# Side-chain swaps in a minibinder against a DNA transformation protein

A phenylalanine sits on a loop of the target, a DNA transformation protein from Betaproteobacteria, and side chains from all three helices of a 66-residue minibinder gathered around its ring. The surrounding site mixes aromatic and aliphatic residues with many arginines and lysines.

Target sequence: MARRNEYVDWLCERLAPLGSIRARRMFGAWGLYSGEFFFAIVSDDVFYVKADAVSEADFLREGLTPFTYAMKDGTPQSLRYYPLPESAIDDDGEFLRWARKGVEAALRAPRKLRRPEA

Starting binder sequence: SIEEEIERILKKYGEDPAEDKFALLDDYQNLKENNPDLSEKEKEKRFRGFLDYVVKKIEKEERERQ

Predicted starting complex, target first:
């Protein structure tokens, strides 16, 4: 049974207008879905949304940096998951506007990655 | 292969293998799109580095709970 996280529960409540939101515990982090679409993560209590070639410029314009991890040799690498700008934290409209970019990026992703095979 | 490595990790640490596999394959696709000029071999090497990071993070959290 995955453990509950109050911050993640709160995020899911805020994200509800975007669809059927659910969270799953994943490998020291949380994965967030809208319906079948994996669109966001929470890692070390930071909320990141999925980005792609269409949306990434919006995040870069805000001075945001992507989720980054270190390889065994210390070399930093990144995935296209971005935090939300500070202005979006306290404004529900802006929060949803930025988070929706993650859902839209997930919808644009290759079809065979949309849905788990059972 | 990358898929086999994912399945090995999920057998040990996964709570819902079908969903966890989807999430990790999505991360692999993200890495490949972020690095279009790398060979397939180099993309696999980098993603194995991500998988190592994931395992280390899980093991650190397990130690901290003790």

That phenylalanine is target F27, and binder L10, D20, L24, V54 and I58 lay against it at the start. Binder helix 2 stretched from target R22 and R24 past F38 and K50 to R80, while helix 3 covered target F67, Y69 and L79.

Every structure and outcome here reflects a computed view of the interface, and none was measured in a laboratory. Each mutant was made from the incumbent, the best design so far, and compared with it.

## V54M

Swapping V54 in binder helix 3 for methionine made no appreciable predicted difference. Both side chains rested on target F27, although nearby binder K57 stopped packing against target G28. The ring apparently accepted either a branched or a longer, flexible hydrophobic neighbor. Valine stayed.

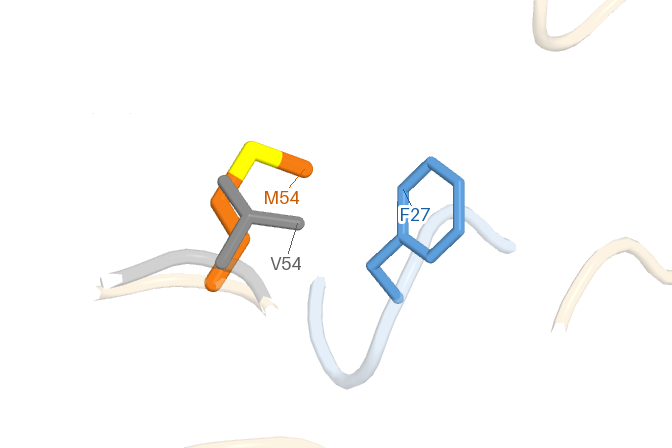
V54M beside target F27, with the old side chain in gray, the new one in orange and the target in blue. These views use one predicted model apiece and draw its polar contacts as dashes; the text counts only contacts that most of the models share.

## E61F

E61F, farther along binder helix 3, came out level with the incumbent and was not kept. Glutamate had formed a salt bridge with target R25, whereas phenylalanine lay against target G28. Glycine leaves the backbone open to a flat ring, so this packing may have offset the lost charge pair.

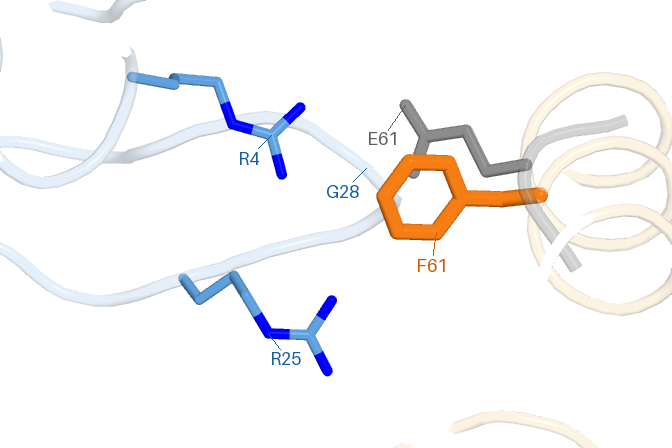
E61F with target R4, R25 and G28.

## D16E

The calculation was indifferent to D16E, in the loop before binder helix 2. Aspartate and glutamate both leaned on target R24. The extra methylene lengthened the acid without bringing it a new partner, and the incumbent stood.

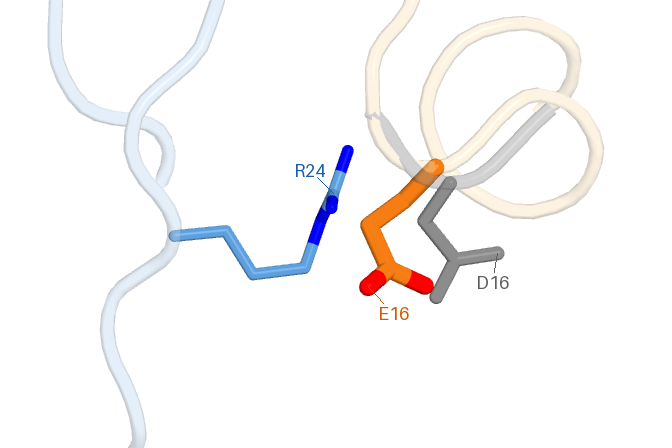
D16E next to target R24.

## E19I

E19I, early in binder helix 2, gave neither a predicted gain nor a loss and was set aside. Isoleucine preserved the packing against target R24 but could not replace glutamate's salt bridge to target R22. Exposed charge pairs compete with water and often contribute little, which may have been the case here.

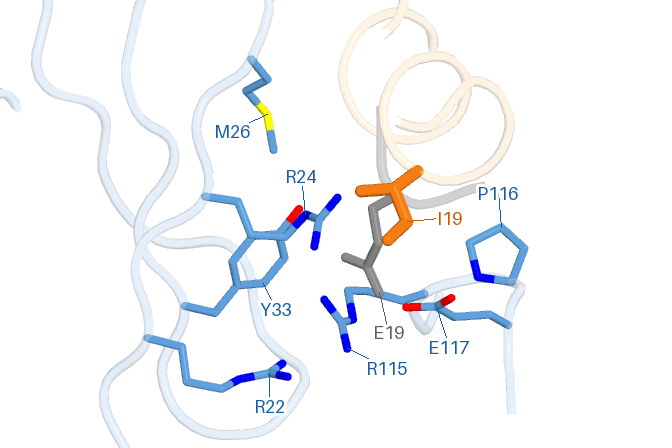
E19I among target residues including R22, R24, M26 and Y33.

## F50V

F50V, in binder helix 3, was disfavored by the calculation. Phenylalanine had nestled against target Y69 and L79. The mutant could not be placed reliably on the target, so its contacts are unknown, but valine was probably too short to span that hydrophobic patch. Phenylalanine remained.

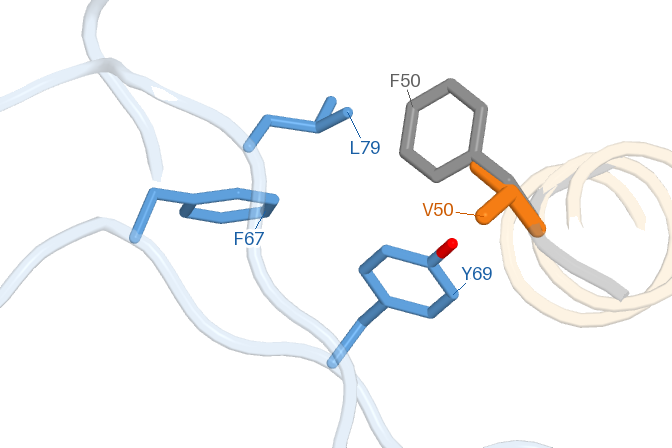
F50V laid onto the incumbent's pose, with target F67, Y69 and L79.

## E19Q

With E19Q in binder helix 2, the prediction was essentially unchanged. The neutral amide only grazed target R22, R24 and Y33, giving up both the salt bridge and the packing of glutamate. Together with E19I, this suggested that the interface depended little on a charge here. The swap was not adopted.

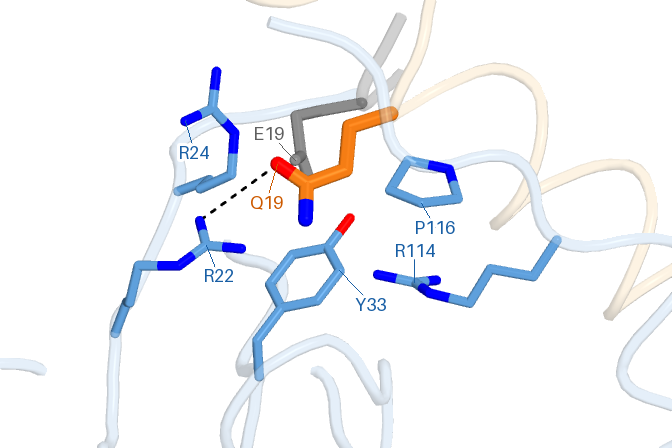
E19Q near target residues including R22, R24 and Y33.

## E15D

Shortening a binder loop residue through E15D left the mutant on a par with the incumbent. Glutamate had scarcely reached target R25, and aspartate was just as loosely associated with target R24. Neither acid engaged an arginine firmly, so there was presumably little at stake. Glutamate was retained.

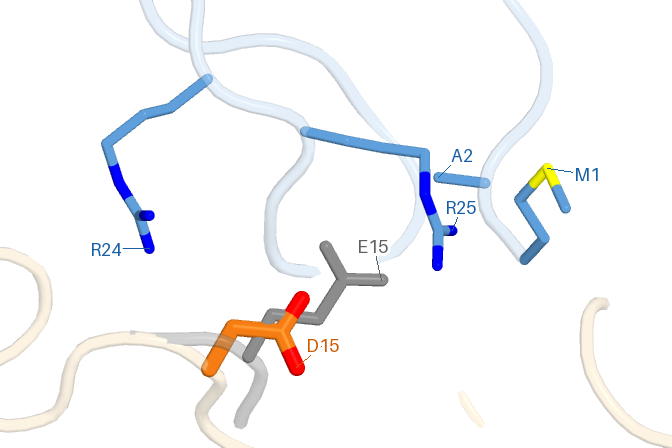
E15D with target M1, A2, R24 and R25.

## D20Y

D20Y, in binder helix 2, was neither favored nor disfavored. Aspartate had paired with target R24 and touched F27. Tyrosine instead hydrogen-bonded to the backbone of target R25 and M26 and lay along those residues and F27.

Elsewhere, some packing appeared, such as binder F50 against target F67, and some disappeared, such as binder F22 against target Y33 and L113. A richer set of local contacts thus did not amount to a better overall prediction, and the starting design remained the incumbent.

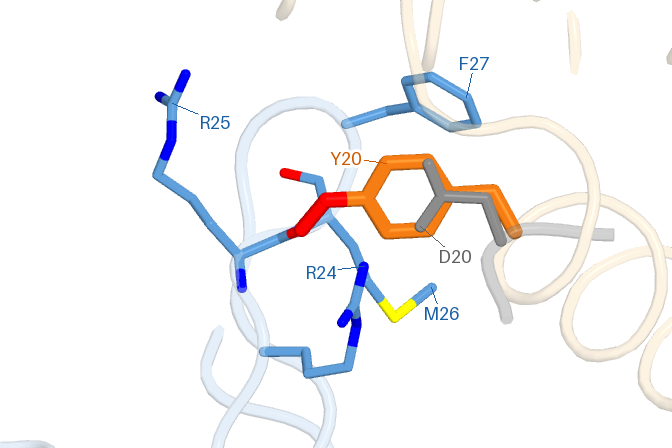
D20Y alongside target R24, R25, M26 and F27.

## D26H

D26H, midway along binder helix 2, produced a computed tie and was not carried forward. The salt bridge to target K50 gave way to packing against target F38 and K50 and a hydrogen bond to Y81. Binder I9 and Y13 also met target F27. Histidine is both aromatic and polar, which may have let it compensate for the missing charge pair.

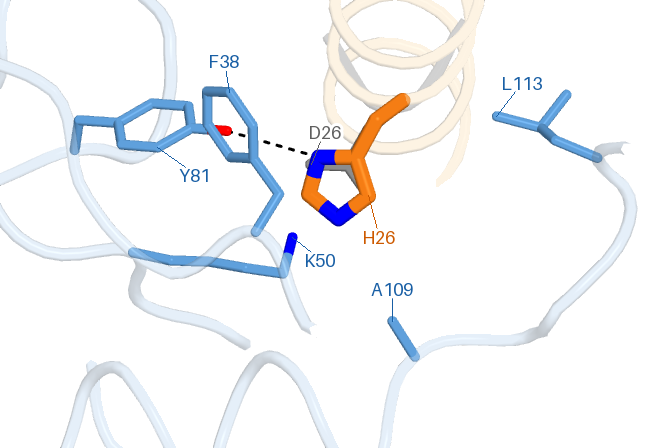
D26H with target F38, K50, Y81, A109 and L113.

## N34A

N34A, at the far end of binder helix 2, brought a large predicted gain and became the incumbent. Asparagine had both hydrogen-bonded to target R80 and packed against it, and alanine kept only the packing. One helical turn away, however, binder N30 gained hydrogen bonds to target R80 and the backbone of A51, while binder F50 reached target F67. Binder D16 and F22 lost touch with target R24 and Y33, respectively.

The smaller side chain may have let R80 settle where N30 could engage it, and alanine's preference for helices may have helped. A swap is best read through its neighbors' contacts as well as its own.

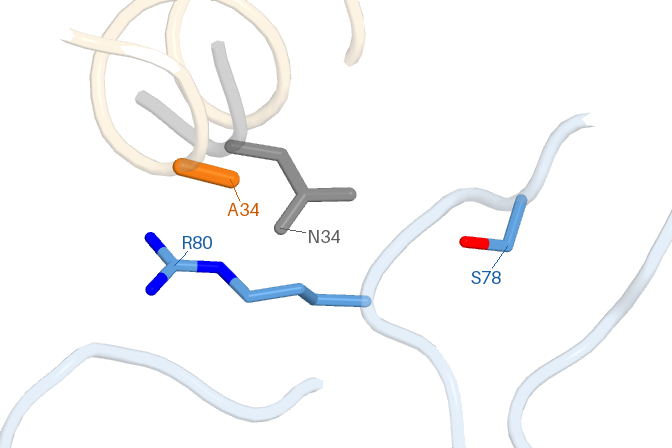
N34A beside target S78 and R80.

## D20S

Added to the N34A incumbent, D20S in binder helix 2 hardly moved the prediction. Serine surrendered the salt bridge to target R24 and only brushed target M26 and F27. Since bulky tyrosine had also been tolerated, this position appeared permissive in size and did not seem to need its charge. Aspartate stayed.

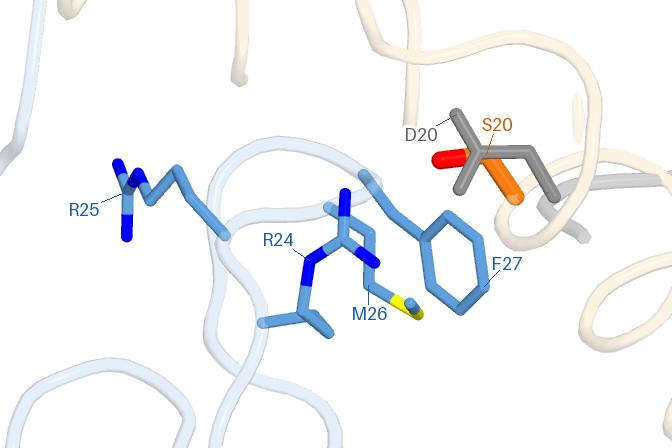
D20S with target R24, R25, M26 and F27.

## D26F

A large predicted loss followed D26F in binder helix 2, and the swap was dropped. Phenylalanine pressed against target F38, K50 and L113 in place of the salt bridge to K50. Binder A23 shifted from target F38 to M26, and binder N30 lost the hydrogen bonds that had arrived with N34A.

Removing the charge was unlikely to be the whole cause, because histidine had been tolerated. A larger, wholly nonpolar ring may have suited the lysine poorly and disturbed N30. The comparison is imperfect, since D26H was made before those N30 bonds were present.

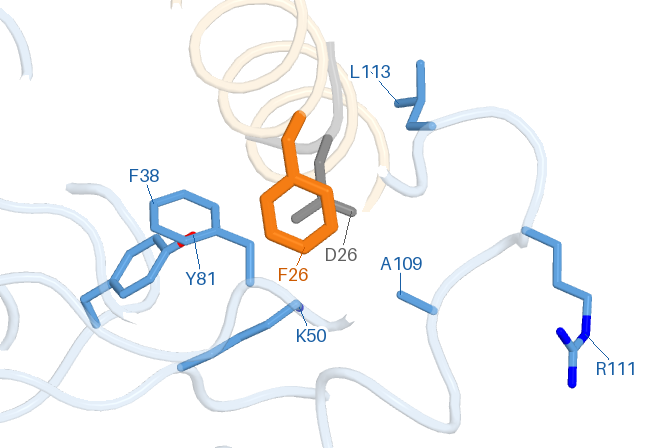
D26F amid target residues including F38, K50, Y81 and L113.

## D52Q

D52Q, in binder helix 3, was neutral in the calculation and was not kept. Although aspartate had formed a salt bridge with target K72 in the starting design, it made only glancing contact in the incumbent, as did glutamine in the mutant. There was probably little interaction left to lose.

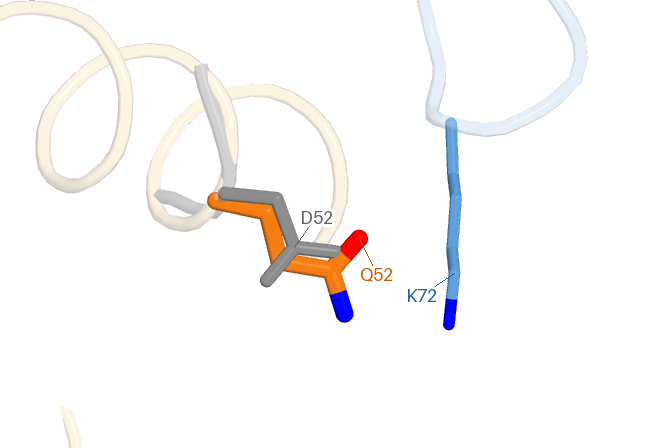
D52Q next to target K72.

## E33H

The calculation strongly disfavored E33H, late in binder helix 2. Glutamate had merely skirted target R80 and P110, and the mutant yielded no dependable model of the complex, so the contacts do not explain the result. Longer-range attraction to the basic target or support for the helix are possible roles for the glutamate, which was retained.

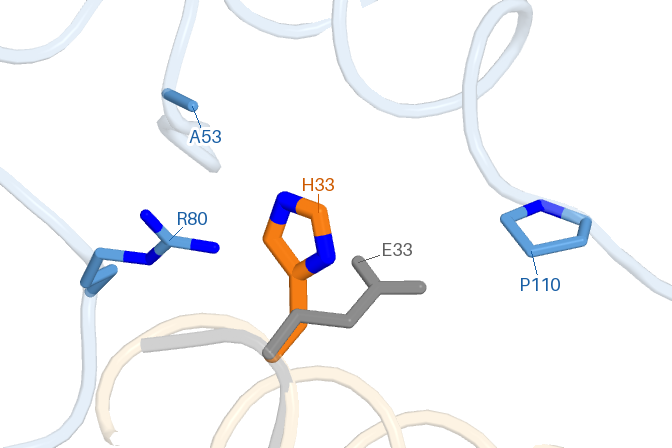
E33H laid onto the incumbent's pose, with target A53, R80 and P110.

## D27L

D27L, in the middle of binder helix 2, was favored by the calculation and joined N34A in the incumbent. Aspartate had lain against target Y81 and hydrogen-bonded to it. Leucine gave up that bond but packed against both target F38 and Y81. Binder F22, A23 and D26 also gained packing with target Y33, M26 and F38, respectively, although binder N30 lost a hydrogen bond to target R80.

Tucking a carboxylate among aromatic rings costs it favorable contact with water. Leucine is similar in shape and carries no such penalty, which likely made it the better match.

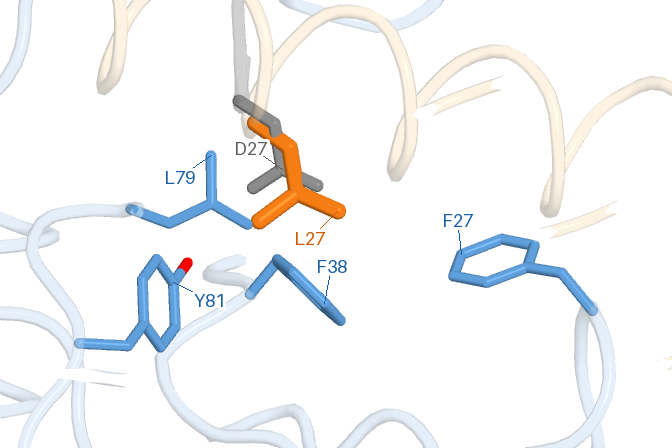
D27L with target F27, F38, L79 and Y81.

## F22D

F22D, in binder helix 2, yielded a predicted gain and was carried forward with N34A and D27L. Phenylalanine had contacted target Y33, L113, R114 and R115, whereas aspartate hardly reached R114. Salt bridges from binder E15 to target R3 and from binder E19 to target R115 also vanished.

These lost contacts do not account for the gain. Perhaps an acid suited the target's arginine-rich tail better, or the ring had held that tail in an unfavorable position.

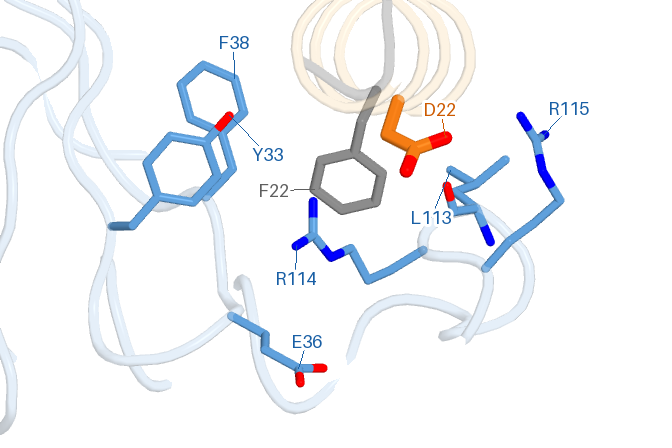
F22D near target residues including Y33, L113, R114 and R115.

## G49Q

G49Q, in binder helix 3, led to a predicted loss, and the incumbent held. Glycine had sat at the fringe of target Y69, A70 and M71. Glutamine packed against M71, but binder K45 lost its own contact with that methionine, and binder F50 parted from target F67. The added bulk may have kept the helix from approaching closely.

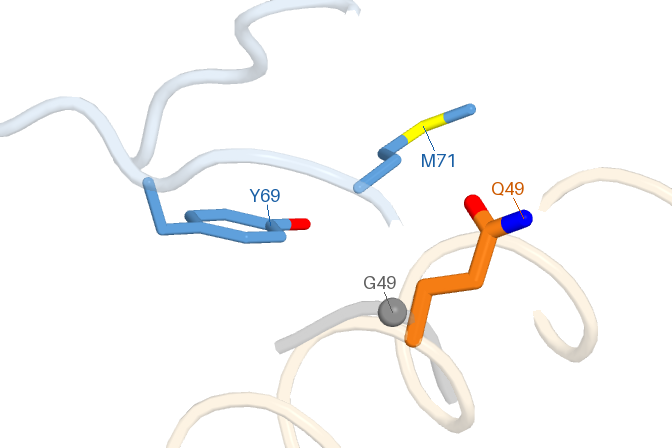
G49Q beside target Y69 and M71.

## The final design: F22D+D27L+N34A

The best design overall was F22D+D27L+N34A, with all three swaps in binder helix 2. It represented a large predicted gain over the start, and its interface was modelled with confidence.

Final binder sequence: SIEEEIERILKKYGEDPAEDKDALLDLYQNLKEANPDLSEKEKEKRFRGFLDYVVKKIEKEERERQ

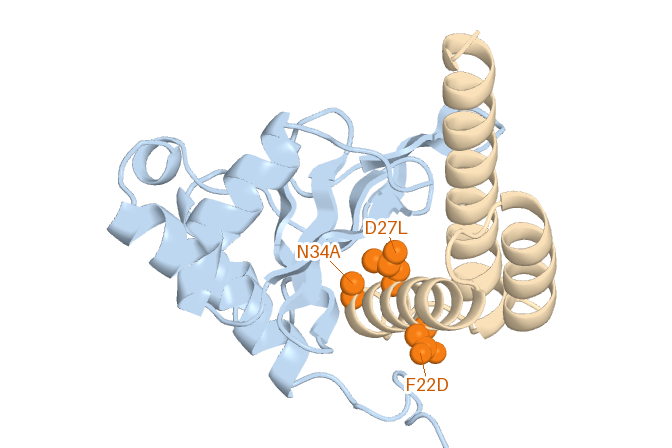
The whole final complex, with the target in pale blue, the binder in pale orange and the side chains of F22D+D27L+N34A as orange spheres.

## What this target wants from a binder

The predictions favored hydrophobic side chains over the target's aromatic residues. Binder A23, L24, V54 and I58 surrounded target F27, and leucine at binder position 27 suited target F38 and Y81 better than aspartate did. The large ring of binder F50 covered target F67, Y69 and L79.

Polar contacts bordered this core, notably binder D26 with target K50 and binder N30 with target A51 and R80. Small residues were preferred at binder positions 34 and 49, alanine over asparagine and glycine over glutamine. Acids were favored at binder positions 22 and 33, for reasons the contacts left unclear. Binder positions 15, 16, 19, 20, 52, 54 and 61 tolerated the individual swaps tried, even where a salt bridge disappeared.

On the binder, the predictions argued against shrinking F50 to valine, enlarging G49 to glutamine and, most strongly, replacing E33 with histidine or placing phenylalanine at position 26, opposite the target's K50.